# A nanobody against an EfeO-type cupredoxin-like domain

An arginine stood out at one edge of this binding site, long and positively charged on a surface made mostly of small side chains. It belonged to the target, an EfeO-type cupredoxin-like domain-containing protein from an Actinomycetota bacterium. All structures and binding changes described here came from computational prediction, not from laboratory measurement.

Target sequence: MFFVATRATLNISSTAFDKSRIVIARNGVLTIRNADRKPYVLTIGATPLTVRAKSSASLRLPQKGTFSIVCAKWPSLVATVVVK

Starting nanobody: QVQLQESGGGLVQAGGSLRLSCAASGRTSGILIMGWFRQAPGKEREFVATINWNGGNTYYTDSVKGRFTISRDNAKNTVYLQMNSLKPDDTAVYYCAAVARYRDSSGEPGVKSYWGQGTQVTVSS

Predicted starting complex, target first:
């Protein structure tokens, strides 16, 4: 019997995520928390998400699958999200 | 596993041009982004330009807009940086970077970044 979280958080500090991989339930909410003093524009699967400096942004993930999280300006900001 | 090999660096007079190349090899089918970063002596590595592998959208740091052009040849897994109107402030080691999908030893998919060794660009006045 397995539980998959309906909410998950990735934290950014020093231009890096705190985790390289997370698992979340379908229709779950992923929150990106940015502790850095610069904003980031991320692409999560095909969806852009802007996370302002010292702020957070969230995205609901309606489709099962494995998706990349990337940032065009900062290749160190990479992670994988698995939506079950 | 992606390996990156830069070429095209060198010494050039201010106002001159250089073209950098970066060829990716290995498991290149999963490349998502390629680009260029630079590091001048005593400074942190900074973003110069990147290109999305699909769709071809480009991004530049402000100080190079209108002078530098990033382009790609997907068939050769190669990214280029055309650098025109070079200034002494452009002097740096230029690093190629790639973001690519990969599979770990257990077959699990993921995304990683890869970096080249760097190529020196020196712009004299």
């Amino acid at each position: 019997m397995f539980f998959v979280a309906t909410r998950a958080t990735l934290n950014i500090s020093s231009t890096a995520f705190d985790k390289s991989r997370i698992v979340i339930a379908r229709n779950g909410v992923l929150t990106i928390r940015n502790a850095d003093r610069k904003p980031y524009v991320l692409t999560i699967g095909a969806t852009p998400l802007t996370v302002r400096a010292k702020s957070s942004a969230s995205l609901r993930l309606p489709q099962k699958g494995t998706f990349s999280i990337v940032c065009a300006k900062w290749p160190s900001l990479v992670a994988t999200v698995v939506v079950k | 596993q992606v390996q990156l090999q830069e070429s095209g660096g060198g010494l050039v007079q201010a106002g001159g041009s250089l073209r950098l190349s970066c060829a990716a090899s290995g498991r290149t089918s999963g490349i998502l982004i390629m680009g260029w970063f630079r590091q001048a002596p005593g400074k942190e590595r900074e973003f110069v330009a990147t290109i999305n592998w699909n769709g071809g959208n480009t991004y530049y740091t402000d100080s190079v807009k209108g002078r530098f052009t990033i382009s790609r040849d997907n068939a050769k897994n190669t990214v280029y940086l055309q650098m025109n109107s070079l200034k002494p402030d452009d002097t740096a080691v230029y690093y190629c970077a790639a973001v690519a999908r990969y599979r770990d030893s257990s077959g699990e998919p993921g995304v990683k970044s890869y970096w080249g060794q760097g190529t020196q660009v020196t712009v004299s006045s």

Residues are numbered sequentially along each chain, not by an antibody scheme. A script chose the swaps, applying each set to the best design so far, the current lead.

At the start, the binder's CDR3 loop ran from that arginine, R21, across the target's T66, S68, V78 and T80 to V70 and P75. The binder's CDR1, CDR2 and framework gathered around target residues V70, A72, K73 and P75.

## The edge around R21

The first design carried N52E/P109I. The binder's N52, in CDR2, had grazed the target's A72, while P109, in CDR3, had rested on T66. What the pair produced was tighter predicted binding, and it became the current lead. E52 found no steady partner, but I109 made a backbone hydrogen bond to the target's R21, and the binder's E108 now packed against the arginine as well as pairing with its charge. CDR3 may have settled better there, though neither swap was tested alone.

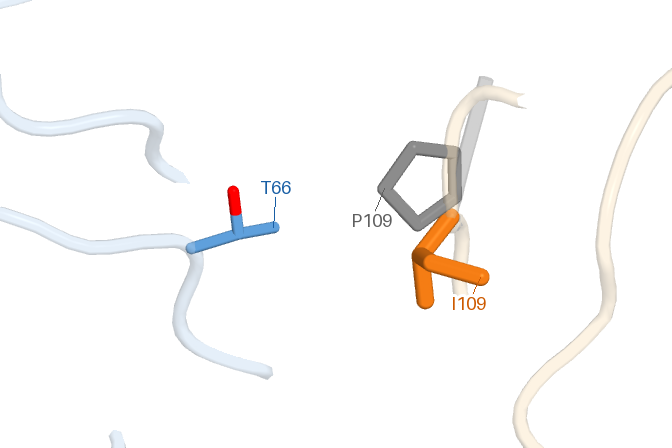
P109I beside target T66, with the old side chain gray, the new one orange and the target blue. Here and below, any dashes link polar atoms that lie close in one sampled model; the description keeps to bonds found in a majority of the models.

Next came G55N/G110F. The binder's G55, in CDR2, had no lasting contact, and G110, in CDR3, only brushed the target's R21 and T80. This variant's computed affinity increased relative to the current lead, so both swaps were carried forward. N55 stayed clear of the target, whereas F110 lay against S20 and R21. Aromatic rings pack well on arginine, making F110 the likelier contributor.

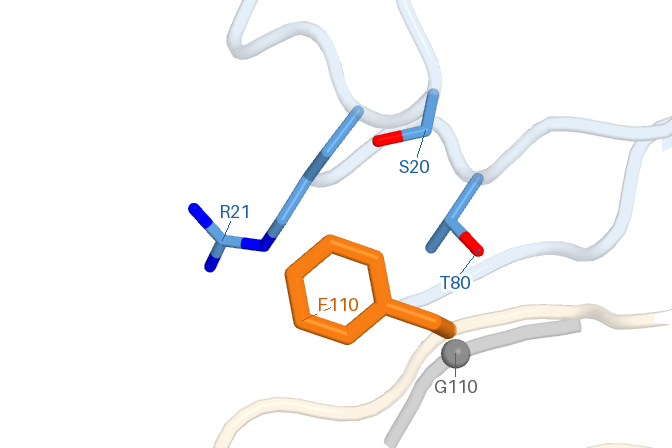
G110F with target S20, R21 and T80.

## The P75 loop and the neighbouring strands

In L32V/S113R, the binder's L32, in CDR1, had lightly touched the target's S68 and V70; S113, in CDR3, had sat against P75 and hydrogen-bonded to its backbone. Incorporating these swaps was predicted to reduce affinity sharply. No reliable bound arrangement emerged. Arginine may have been too long for the serine's close approach, but the swaps could not be separated.

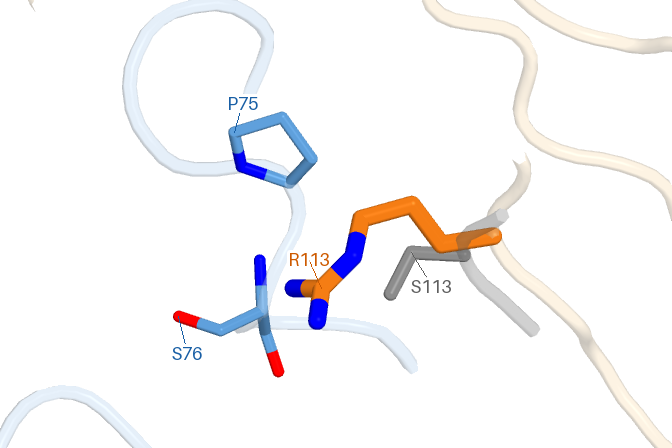
S113R near target P75 and S76.

L32P/I109V replaced the same lightly engaged leucine, along with the binder's I109, which in the current lead packed against the target's T66. Seemingly, this design's modelled affinity was far lower. Its placement was too uncertain to read contacts from. Proline could have distorted CDR1, while valine offered less reach toward T66.

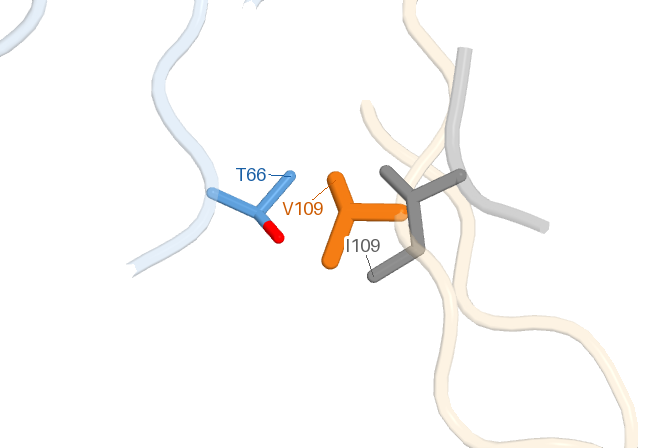
I109V beside target T66.

Y59L/S113R changed the CDR2 tyrosine lying on the target's A72 and the serine bonded to P75. Should the binder carry both, the prediction ran, its affinity would fall steeply. L59 hardly reached A72, and R113 touched P75 without the hydrogen bond. The binder's V99 lost P75, its V111 traded V78 for T80, and its F47 picked up A72, suggesting that the whole fit had shifted.

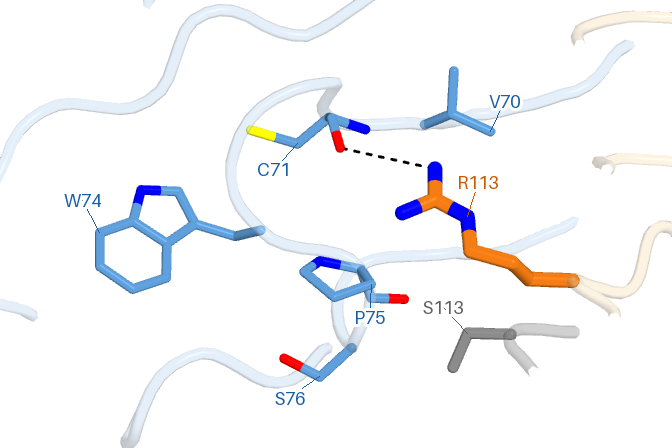
S113R among target V70, C71, W74, P75 and S76.

Y59R/I109V again altered the binder's contacts with the target's A72 and T66. What it produced was much weaker predicted binding. V109 still packed against T66, but R59 only skimmed A72. Since leucine had also lost that contact, tyrosine's flat ring probably covered the small alanine better than either replacement.

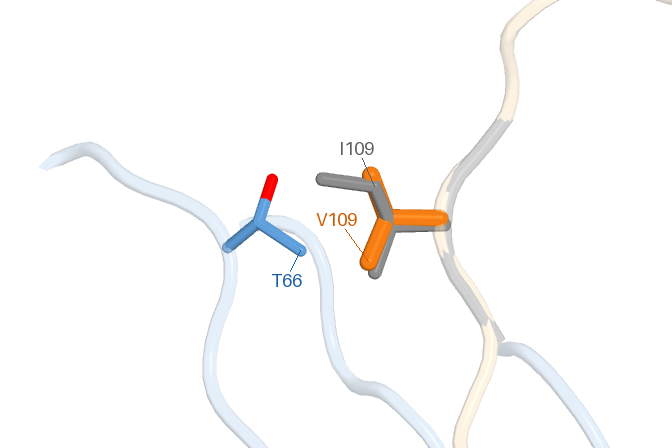
I109V next to target T66.

## CDR3 along T66 and T80, and CDR2 at A72

I109V/F110P changed adjacent binder residues that had rested on the target's T66 and on S20 and R21, respectively. Computed affinity decreased greatly relative to the current lead. V109 now barely met T66, and P110 merely grazed T80. Losing the ring against the arginine plausibly loosened this end of CDR3.

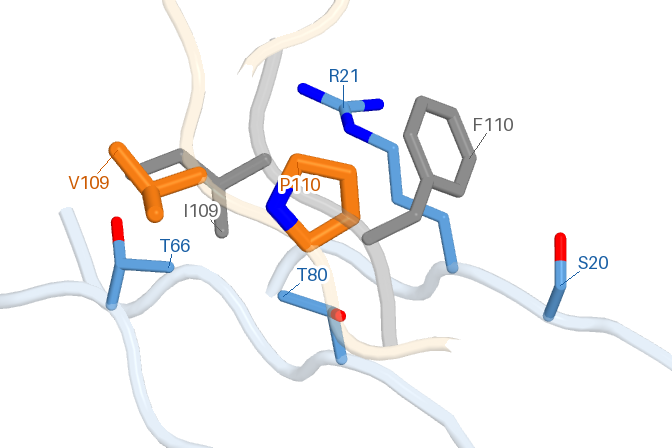
I109V/F110P with target S20, R21, T66 and T80.

In T50K/I109F, the binder's T50, in CDR2, had hydrogen-bonded to the backbone of the target's A72, and I109 had leaned on T66. Incorporating the pair was expected to cut affinity severely. The complex had no dependable geometry. Both replacements were larger, and lysine may also have brought a positive charge too near the target's K73.

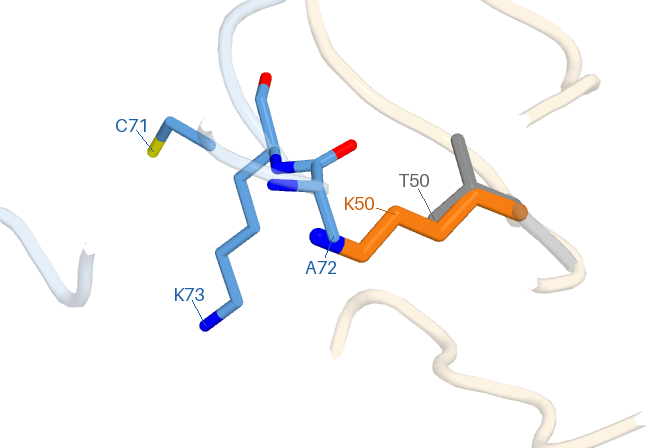
T50K, overlaid on the earlier design's pose, with target C71, A72 and K73.

I109N/F110Q put polar amides where the binder had packed against the target's T66, S20 and R21. Modelled affinity appeared far lower than the current lead's. N109 only brushed T66 and T80, while Q110 hydrogen-bonded to T80. That new bond apparently could not repay the lost packing.

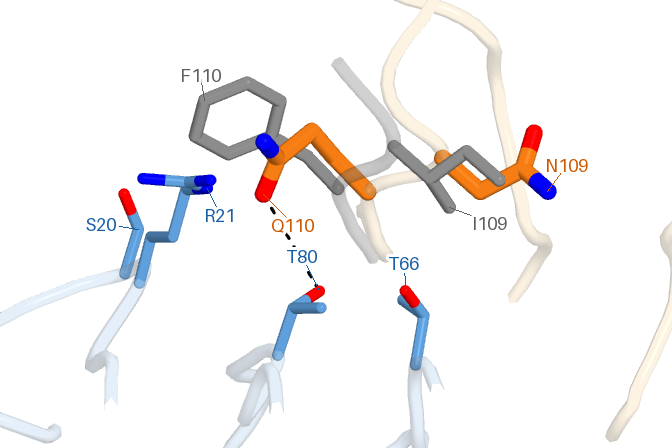
I109N/F110Q with target S20, R21, T66 and T80.

I109T/V111I changed the binder's contact with T66 and its CDR3 valine, which sat on the target's S68 and V78. With these swaps, affinity was predicted to fall a long way. I111 kept both partners, added A79 and made a backbone hydrogen bond to T80, but T109 left T66 and scarcely touched R21 and T80. The loss at 109 may have outweighed those additions.

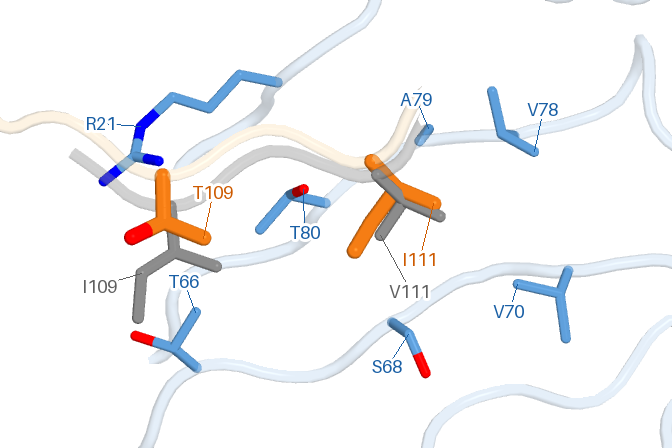
I109T/V111I with target R21, T66, S68, V70, V78, A79 and T80.

## The surface around V70

I33M/S113Y replaced the CDR1 isoleucine resting on the target's V70 and the serine bonded to P75. What resulted was far weaker computed binding, with no trustworthy placement. Tyrosine, like arginine before it, may have been too bulky at 113, although methionine's share was unknown.

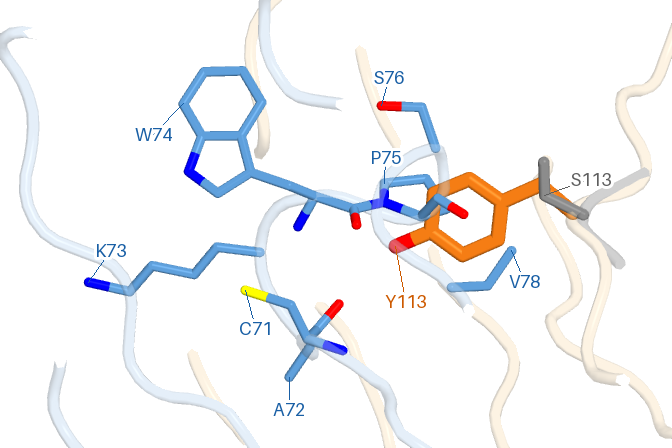
S113Y, overlaid on the earlier design's pose, beside the target stretch from C71 to S76 and V78.

I33W/V111Y introduced aromatics where the binder's I33 had met the target's V70 and its V111 had met S68 and V78. Predicted affinity dropped far below the current lead's. No convincing complex formed in the prediction, perhaps because large rings held the binder away from these strands.

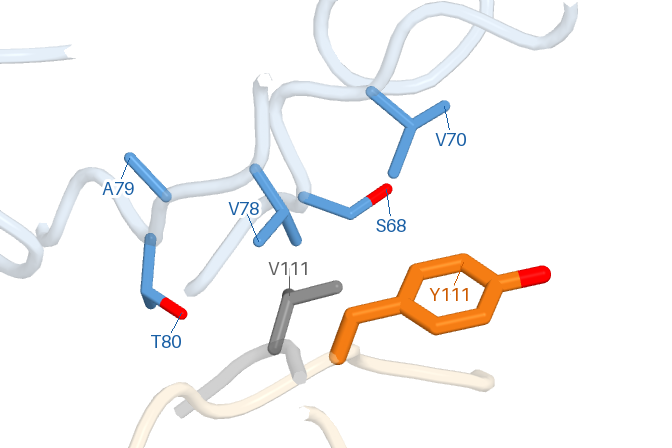
V111Y with target S68, V70, V78, A79 and T80.

V99A/R101S shortened two CDR3 side chains. V99 had nestled among the target's V70, P75 and V78, while R101 had just reached S68. Incorporating both was predicted to weaken binding greatly. A99 only grazed V70 and V78, and S101 had no stable contact, though the binder's A97 gained P75. Alanine probably left this hydrophobic patch underfilled.

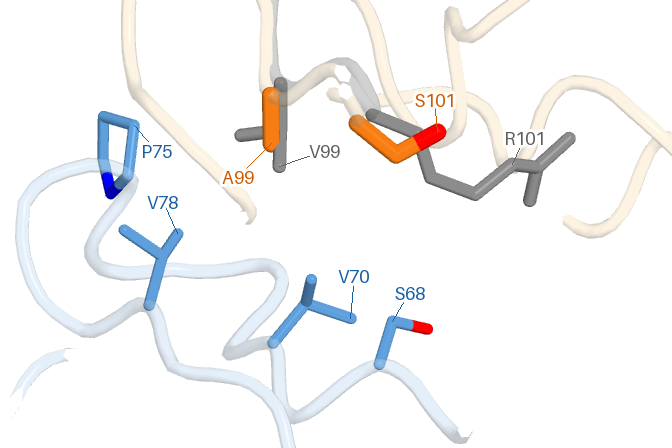
V99A/R101S with target S68, V70, P75 and V78.

L32Y/I109W enlarged the binder's leucine near the target's S68 and V70 and its isoleucine on T66. By all appearances, the computed affinity was much lower. The binder could not be placed with confidence, so crowding at either position remained only a possible explanation.

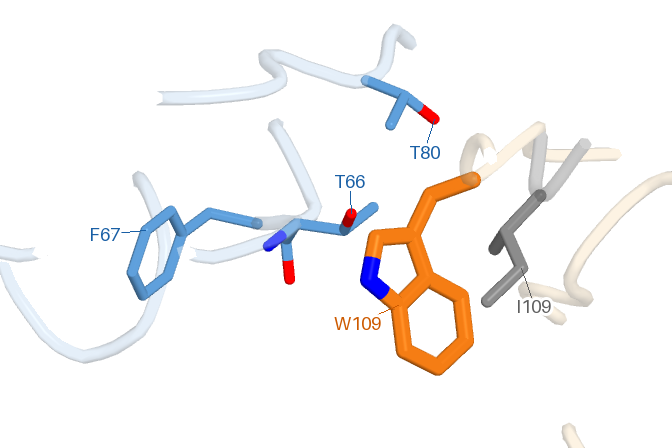
I109W, overlaid on the earlier design's pose, with target T66, F67 and T80.

## CDR3 and CDR1 across the site

I109P/F110G restored the starting residues where the binder had packed on the target's T66, S20 and R21. Should it carry this pair, its affinity was expected to fall. P109 held T66 and made a backbone hydrogen bond to R21, but G110 only brushed R21 and T80. Because E52 and N55 remained, this design showed that I109 and F110, taken together, helped in the prediction. It also showed that the bond to R21 did not require isoleucine.

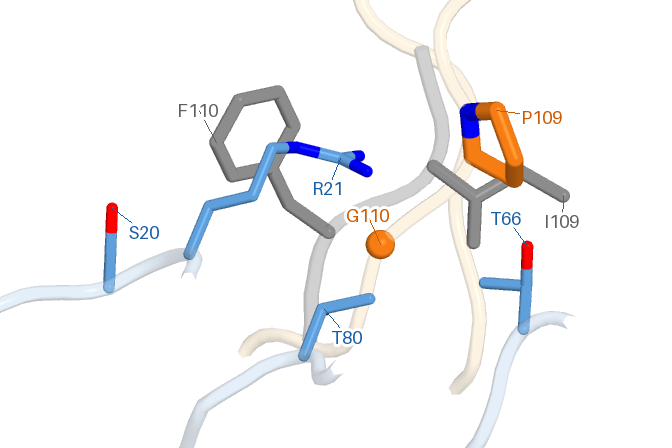
I109P/F110G with target S20, R21, T66 and T80.

I33L/E108D made two conservative changes. The binder's I33 had packed on the target's V70, and E108 had lain against R21 in a salt bridge. What they produced was tighter modelled binding, and this design became the current lead. L33 packed on A72 instead, D108 kept both interactions with R21, and I109 gained a backbone hydrogen bond to T80. The shorter acid may have drawn CDR3 closer, though leucine could equally have helped.

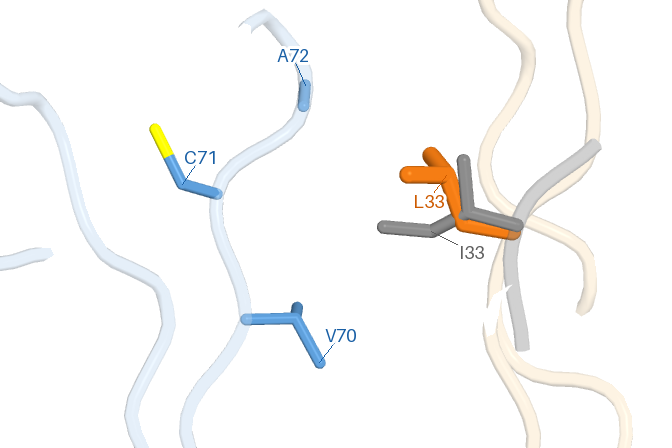
I33L with target V70, C71 and A72.

In R101E/V111W, the binder's R101 had grazed the target's S68; V111 had packed on S68, V78 and A79, its backbone bonded to T80. Computed affinity decreased steeply relative to the current lead, and no credible arrangement was found. Tryptophan, like tyrosine, probably overfilled position 111, but the charge reversal may also have mattered.

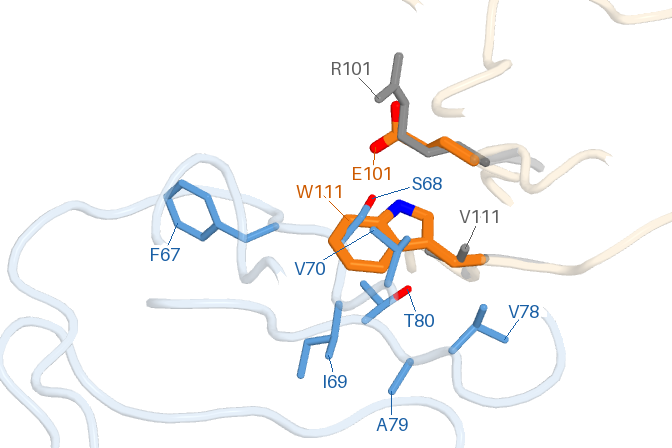
R101E/V111W, overlaid on the earlier design's pose, with target F67 through V70 and V78 through T80.

L33Y/F110S changed the binder residues resting on the target's A72 and R21, respectively. Incorporating them was predicted to lower affinity greatly. Y33 reached both V70 and A72, but S110 scarcely touched R21 and T80, and I109 lost its bond to T80. Again, removing the phenylalanine seemed to loosen CDR3.

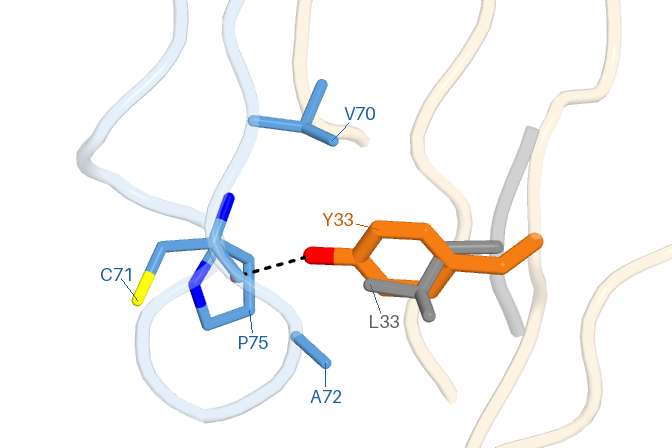
L33Y with target V70, C71, A72 and P75.

## The whole interface

The best design carried I33L/N52E/G55N/E108D/P109I/G110F. It was predicted to bind far better than the starting nanobody, with moderate confidence in the modelled interface.

Final nanobody: QVQLQESGGGLVQAGGSLRLSCAASGRTSGILLMGWFRQAPGKEREFVATIEWNNGNTYYTDSVKGRFTISRDNAKNTVYLQMNSLKPDDTAVYYCAAVARYRDSSGDIFVKSYWGQGTQVTVSS

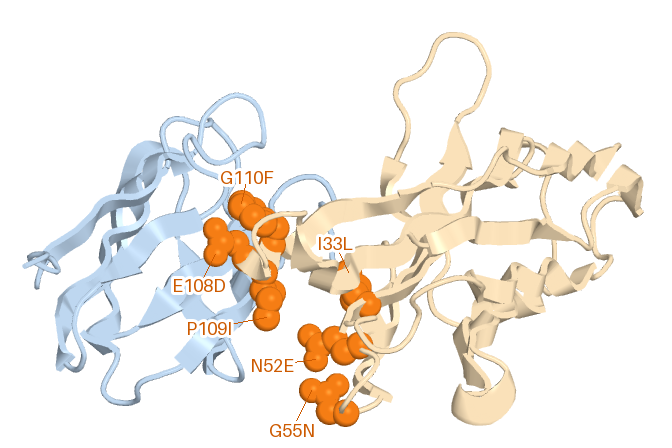
The final complex, with the target pale blue, the binder pale orange and side chains that differ from the start as orange spheres.

The predictions favored a CDR3 fitted closely from the target's R21 to its P75. On the binder, that meant an acid at 108 and phenylalanine at 110 against R21, isoleucine at 109 on T66, and backbone hydrogen bonds to R21 and T80. Compact valines suited 111, over S68 and V78, and 99, over V70 and P75.

Around the target's A72, they favored leucine at binder position 33, threonine at 50 and tyrosine at 59. Small S113 suited P75, while framework residues F37, F47 and W115 covered K73 and P75 between them. Binder positions 52 and 55 showed no steady role in contact.

The changes to avoid, on these predictions, were large side chains at 111 or 113, polar or aromatic ones at 109, shrinking 99, replacing L32, and losing the rings at 59 or 110. Because every swap came with a partner, these preferences were inferences, firmest where they recurred across designs.